A two-helix minibinder against a tryptophan-rich site

Tryptophan is the signature residue of this site, where indole rings project from a helix and from neighboring strands. The target is a type I restriction enzyme R protein N-terminal domain-containing protein from a Bacteroidota bacterium, possibly a single domain of it, and the binder has 64 residues. All structures here, and all judgments that binding rises, falls or holds, are computed rather than measured.

Target sequence: MKETLYDPVRRRVVVATPEEKVRQGFIHTLLKQGYPLSAIQVEYKVGRGRFDVAVLKQDGSLWLLAECKASSTAAAESQWLRTWAQLRRYAQALPPVHHWVVVWGSHVWCWKADTGQLLEALPPYPA

Starting binder: QRPLTYEEATRLLARSRRLYNEAVRLYAEDGSADAEDALDTMGRNLFRAMKEYRDARERYRAAQ

Here is the predicted structure of the unmutated complex.
């Protein structure tokens, strides 16, 4: 029998793949920090891309966009950081967002989208 | 070669974050090829420190 998890955002039981475990762990982190469940979206489509998790402000604007990774993406290590630098220069191709997040296993990395600064922790929800 | 302890990885991450954030600020002010190279180097160092921290924390938790 496959291991499963309850997904409160989609209100259904899902298969607990390694990535799904990471996504659900991050959702629990957001909820414990007081983020409203209604603000959280999964598999969020934006432009031509899709992000594992999004959090919307009450006015519908994007507070954060997150990618969830179960394993190391060593091949992407240098390319990811170069891509971030390029995106800072050409950010017109990205939707307006306050924070960009990468979740690796149980740890959350959060950048300010406007400056590229890495924060020490997830910010509080701005409601 | 020897894996970092959780304490060592925490300190490395904190230092690497500071150096990366400083390189981000300097690049924003200057925009030169030298500043871009420094930002690239600090970004790679930060990424490695993040991985070391994750791995060290997992080892620490497994040993509790």

Each step makes one mutation in the best design so far and is compared with that design.

The first step is Y20F. In the binder's first helix, Y20 rests against target G116 and L118 and hydrogen bonds to the G116 backbone. I'd call Y20F a big loser for predicted binding. The variant finds no reliable placement on the target. Phenylalanine keeps the ring and lacks only the hydroxyl, so that group's hydrogen bond probably helps anchor the helix. Y20 stays.

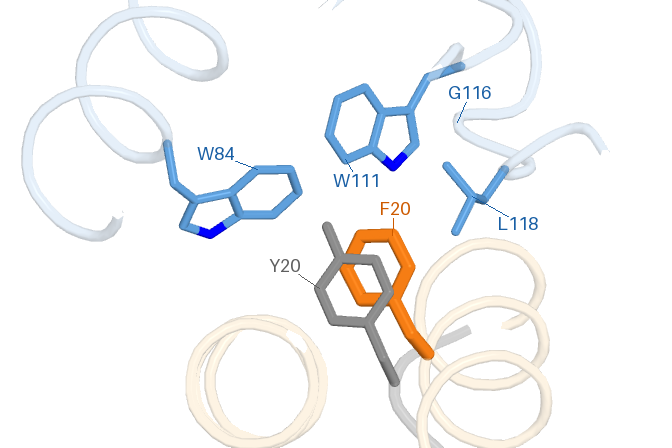
Binder mutation Y20F with target W84, W111, G116 and L118, showing the old side chain in gray, the new one in orange and target residues in blue. Each close-up shows one of several predicted models, with close polar atoms joined by dashes; the text follows the consensus of the predictions, so the two can differ.

Y53G removes a second-helix side chain that lies against target H107 and W109. After Y53G, the binder is predicted to bind more loosely. Glycine makes no lasting contact with the target. It leaves those rings less covered and also favors helices poorly, and either could account for the loss. Y53 is retained.

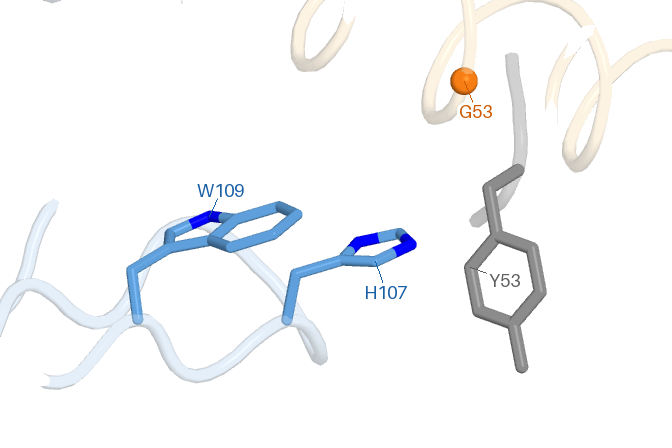
Binder mutation Y53G beside target H107 and W109.

R54I changes the next residue along, an arginine that leans on target W104. R54I is a predicted improvement. Isoleucine touches W104, H107 and W109, and binder V24 picks up a contact with target Q117. A compact hydrocarbon side chain plausibly suits this aromatic patch better than a long, charged one that prefers water. R54I is carried forward.

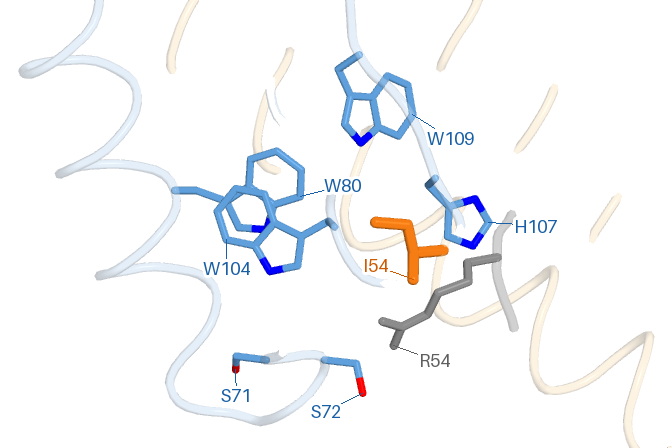
Binder mutation R54I among target W80, W104, H107 and W109.

D40E lengthens a second-helix aspartate that forms a salt bridge with target R88. The predicted binding outlook for D40E is neutral. Glutamate keeps the charge but holds no consistent contact with the target. This particular bridge may therefore add little, as is common for ion pairs that compete with water. The design keeps D40.

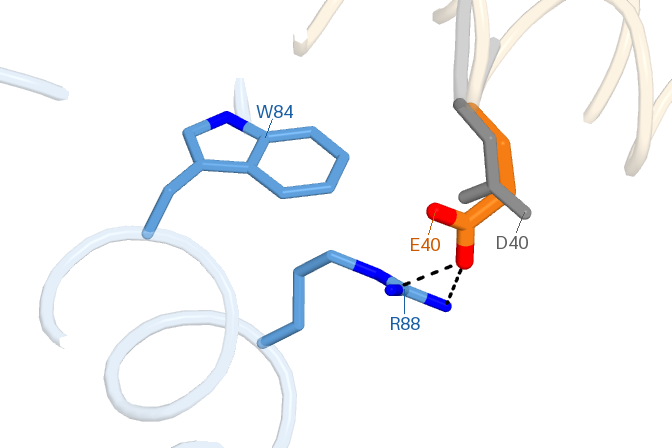
Binder mutation D40E near target W84 and R88.

Y20Q replaces the tyrosine, which now nestles among target W111, G116, Q117 and L118 while bonding to the G116 backbone. I'd call Y20Q a heavy loss for predicted binding. The model cannot place this variant with confidence. Glutamine can donate a hydrogen bond, but it presumably lacks the reach and flat surface that the tyrosine ring supplies. The mutation is dropped.

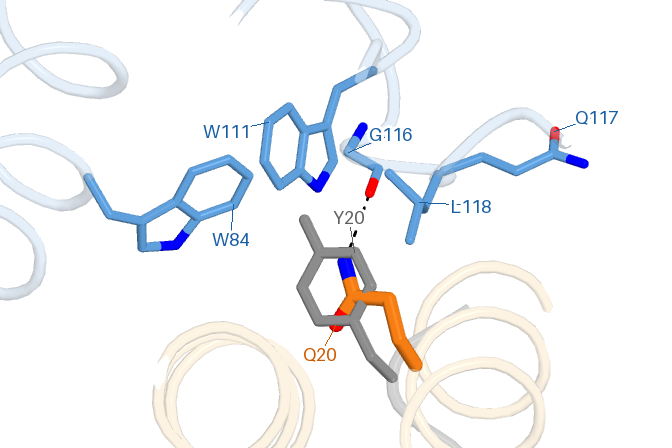
Binder mutation Y20Q with target W111, G116, Q117 and L118.

V24E sits one helical turn on, where valine touches target G116 and Q117. After V24E, the binder is expected to bind far more loosely. No dependable bound arrangement emerges. The likely trouble is a larger, charged group pressed against the target loop, where it would shed water without finding a positive partner. V24 remains.

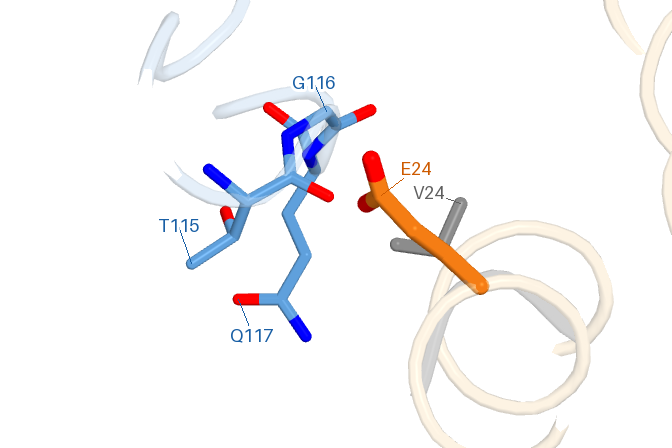
Binder mutation V24E, with the variant laid onto the earlier design's pose, beside target T115, G116 and Q117.

R57Y alters a residue late in the second helix, where arginine both touches and hydrogen bonds to target H107. R57Y is an improvement in the prediction. Tyrosine lies against H107 without the hydrogen bond, so that bond appears dispensable. The benefit may come more from removing arginine than from adding a ring, though the contacts do not settle this. R57Y joins R54I in the best design so far.

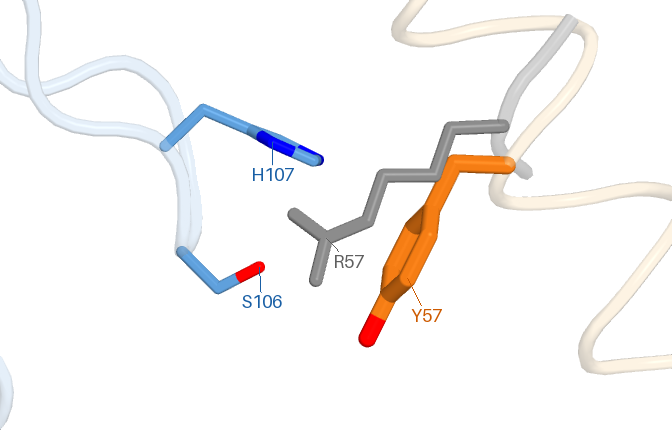
Binder mutation R57Y beside target S106 and H107.

R17K swaps one positive residue for another in the first helix, where R17 contacts target L118 and E120. The computed binding outlook for R17K is positive. Lysine touches only L118. Nearby, binder Y20 gains a hydrogen bond to target W111 and gives up its contact with Q117. The slimmer side chain may let that tyrosine seat more favorably. R17K is carried forward with R54I and R57Y.

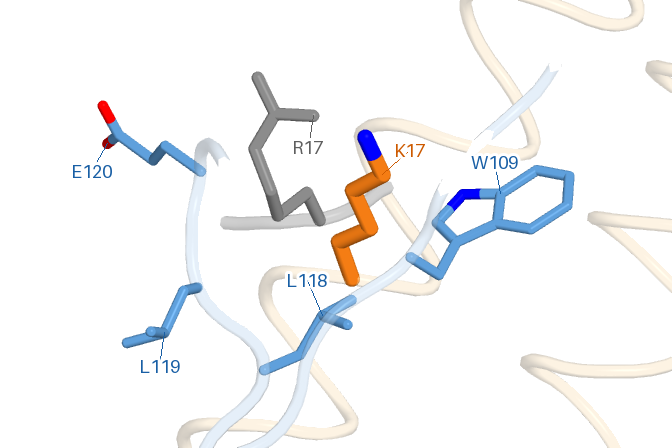
Binder mutation R17K near target W109, L118 and E120.

R48E reverses the charge of a second-helix arginine that lies against target E77 and L81 and forms a salt bridge with E77. I'd call R48E a loser for predicted binding. Glutamate has no stable contact with the target. Binder K51 also loses target A76 and W80, and binder I54 loses W80, although binder L39 now reaches W84. Repulsion from E77 probably loosens this stretch of the helix. R48 stays.

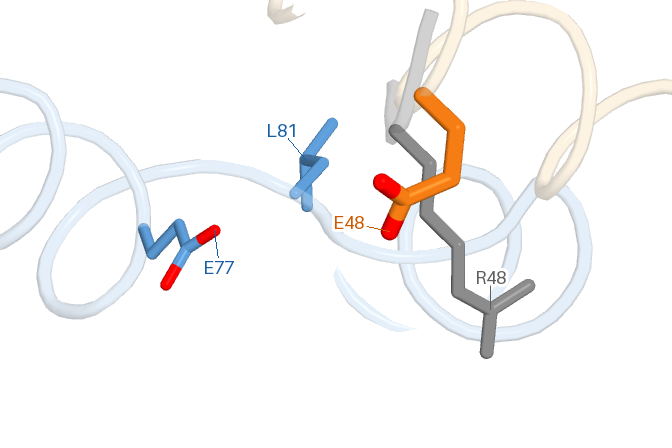
Binder mutation R48E facing target E77 and L81.

K17Y puts an aromatic ring in place of the lysine resting on target L118. After K17Y, the binder is predicted to bind much more weakly. The new tyrosine meets target W111, but the binder shifts on the site. Binder Y20 loses its hydrogen bond to W111, and binder F47 comes away from target T83 and W111. The rigid ring seems to win its own contact at the expense of better ones, so K17 is kept.

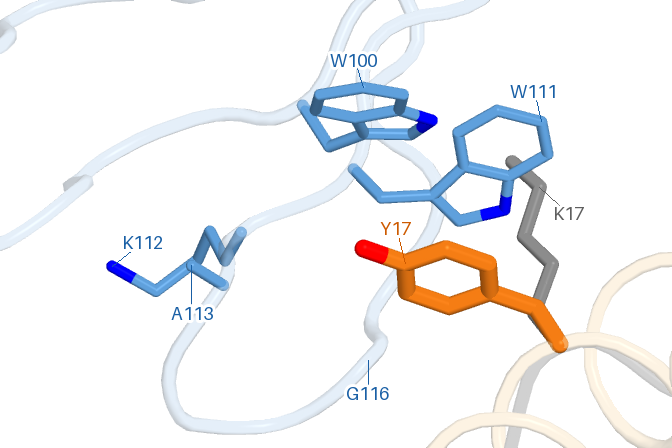
Binder mutation K17Y, with the old binder laid onto the new pose, near target W100, W111, K112 and G116.

Y57S trades the tyrosine lying against target H107 for a small polar residue. Y57S is predicted to be a wash. Serine makes no persistent contact with the target, which suggests that the ring's contact with H107 contributes little. The best design so far keeps Y57.

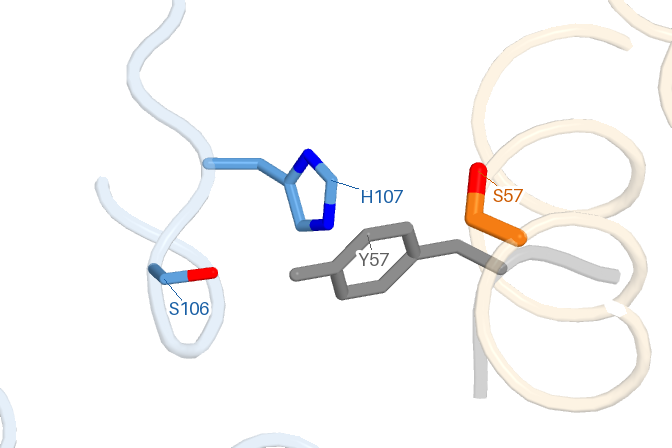
Binder mutation Y57S beside target S106 and H107.

Y20E places an acid where tyrosine now fits among target W84, W111, G116 and L118, with hydrogen bonds to W111 and the G116 backbone. The predicted binding outlook for Y20E is strongly negative. Glutamate only grazes W111, G116, Q117 and L118. Binder N21 loses its hydrogen bond to the L118 backbone and binder K51 loses target A76, while binder F47 gains target V102. A carboxylate cannot donate a hydrogen bond to a backbone carbonyl and is probably costly to bury here. It is not adopted.

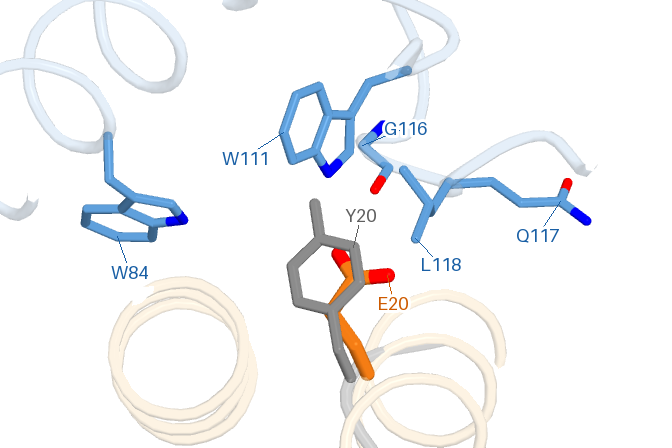
Binder mutation Y20E with target W84, W111, G116, Q117 and L118.

Y57N substitutes a short amide for the ring on target H107. I'd call Y57N neutral for predicted binding. Asparagine just brushes H107, and binder I54 adds a contact with target S72. As with serine, close packing at position 57 looks optional. Y57 remains.

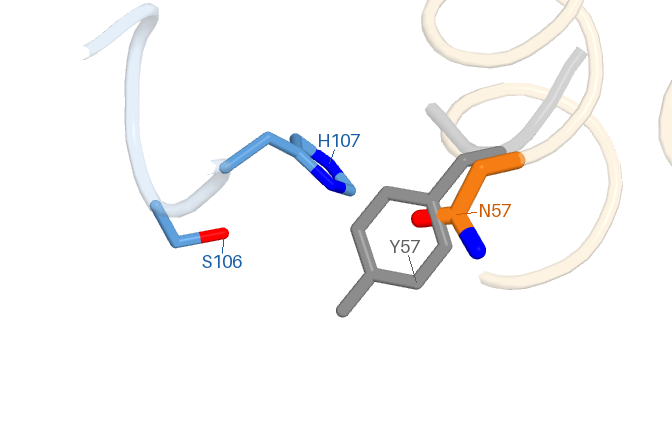
Binder mutation Y57N beside target S106 and H107.

Y20V exchanges the tyrosine between target W84, W111, G116 and L118 for a small, branched hydrophobic residue. After Y20V, the binder is expected to bind far less tightly. The prediction gives no trustworthy docked position. Valine can neither span this space nor make the tyrosine's hydrogen bonds. Taken with phenylalanine, glutamine and glutamate, it suggests that ring and hydroxyl are needed together. Y20 stays.

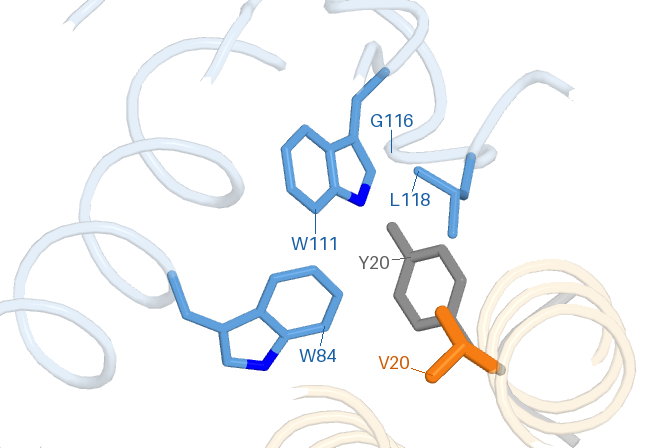
Binder mutation Y20V with target W84, W111, G116 and L118.

Y57L offers target H107 an aliphatic side chain in place of the tyrosine ring it touches. Y57L is a wash in the model. Leucine makes only glancing contact with H107. Since serine, asparagine and leucine all roughly match tyrosine, the earlier gain at this position more likely came from losing arginine. The design is left unchanged.

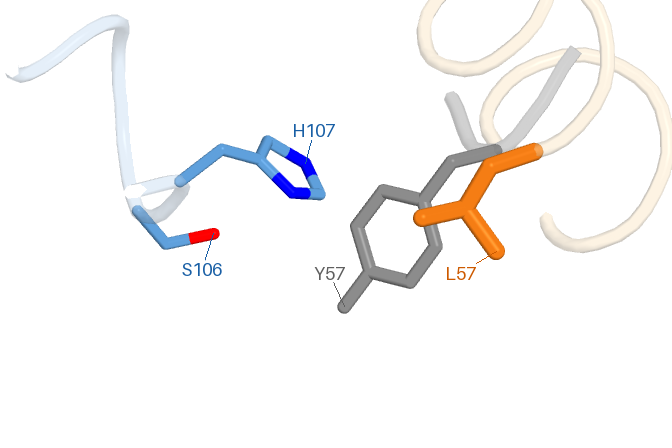
Binder mutation Y57L beside target S106 and H107.

L46S changes a second-helix leucine that presses against target L118. The computed binding outlook for L46S is sharply negative. Serine keeps no regular contact with the target, binder Y20 loses its hydrogen bond to W111, and binder K51 loses A76. Leucine probably both shields L118 from water and supports the packing around Y20, which a small polar residue cannot do. L46 is retained.

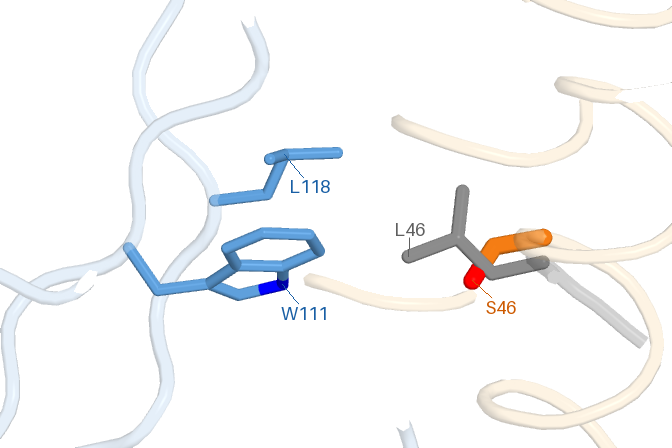
Binder mutation L46S near target W111 and L118.

R44L replaces a second-helix arginine that rests on target L81. I'd call R44L a loser for predicted binding. Leucine still touches L81, but binder R48 loses its packing against target E77, and binder K51 loses A76 and E77. A branched, nonpolar side chain may fit this spot awkwardly and disturb residues farther along the helix. R44 stays.

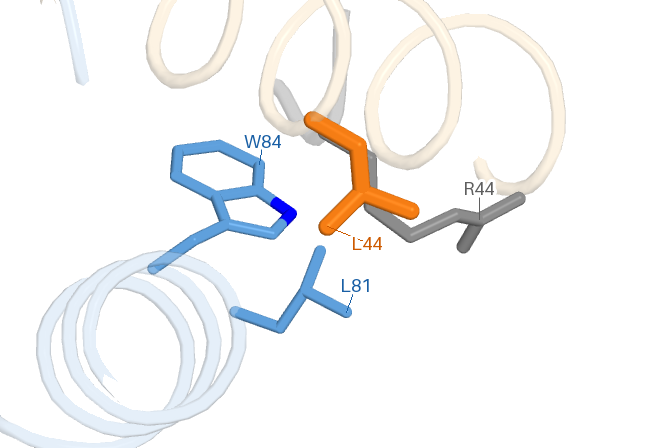
Binder mutation R44L beside target L81 and W84.

R44Q puts an uncharged polar residue in place of the same arginine on target L81. After R44Q, the binder is predicted to bind about as before. Glutamine preserves the L81 contact. Positive charge thus seems unnecessary, and what arginine and glutamine share, unlike leucine, is a flexible stem with a polar tip. R44Q is not carried forward.

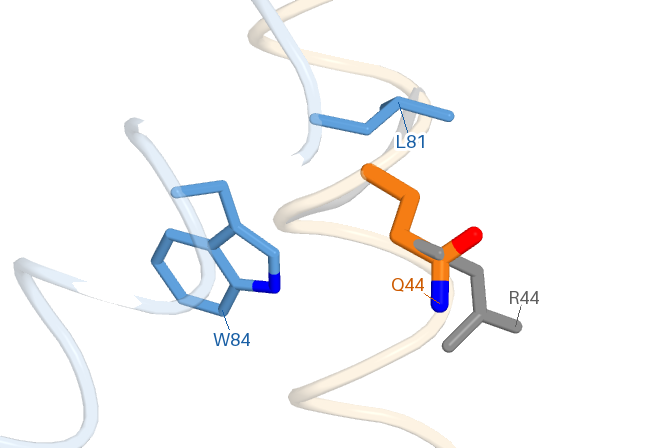
Binder mutation R44Q beside target L81 and W84.

The best design overall carries R17K, R54I and R57Y. It is predicted to bind far better than the starting binder, and its interface is modelled with confidence.

Final binder: QRPLTYEEATRLLARSKRLYNEAVRLYAEDGSADAEDALDTMGRNLFRAMKEYIDAYERYRAAQ

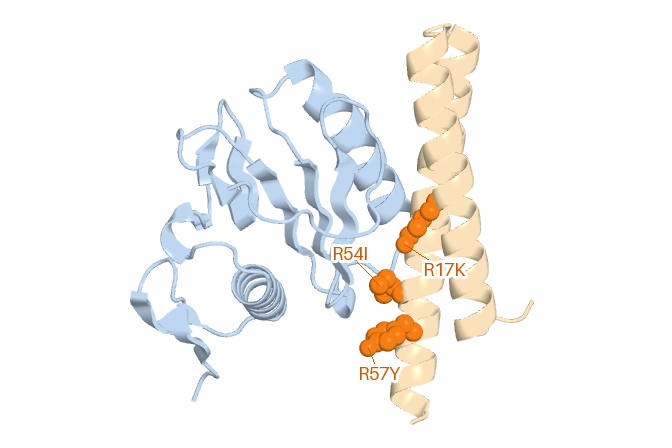
The whole final complex, with the target in pale blue, the binder in pale orange and the side chains that differ from the start as orange spheres.

On the binder's first helix, the predictions favor tyrosine at position 20 above all, with its ring among target W84, W111 and L118 and its hydrogen bonds to W111 and the G116 backbone. Around it, they favor small, nonpolar V24 against the target's T115 to Q117 loop, slender K17 beside L118, and L46 reaching L118 from the second helix. Binder N21 bonds to the L118 backbone, and binder F47 and M50 cover the central tryptophans, but these three positions are untested.

Elsewhere on the second helix, the predictions favor hydrophobic I54 against target W80, H107 and W109, Y53 against H107, positive R48 opposite E77, and a flexible polar residue at position 44. Position 40 accepts either acid, and position 57 accepts tyrosine, serine, asparagine or leucine. They argue against replacing Y20, against acids at positions 24 and 48, and against a bulky ring at 17, leucine at 44, serine at 46, glycine at 53 or arginine at 54 and 57.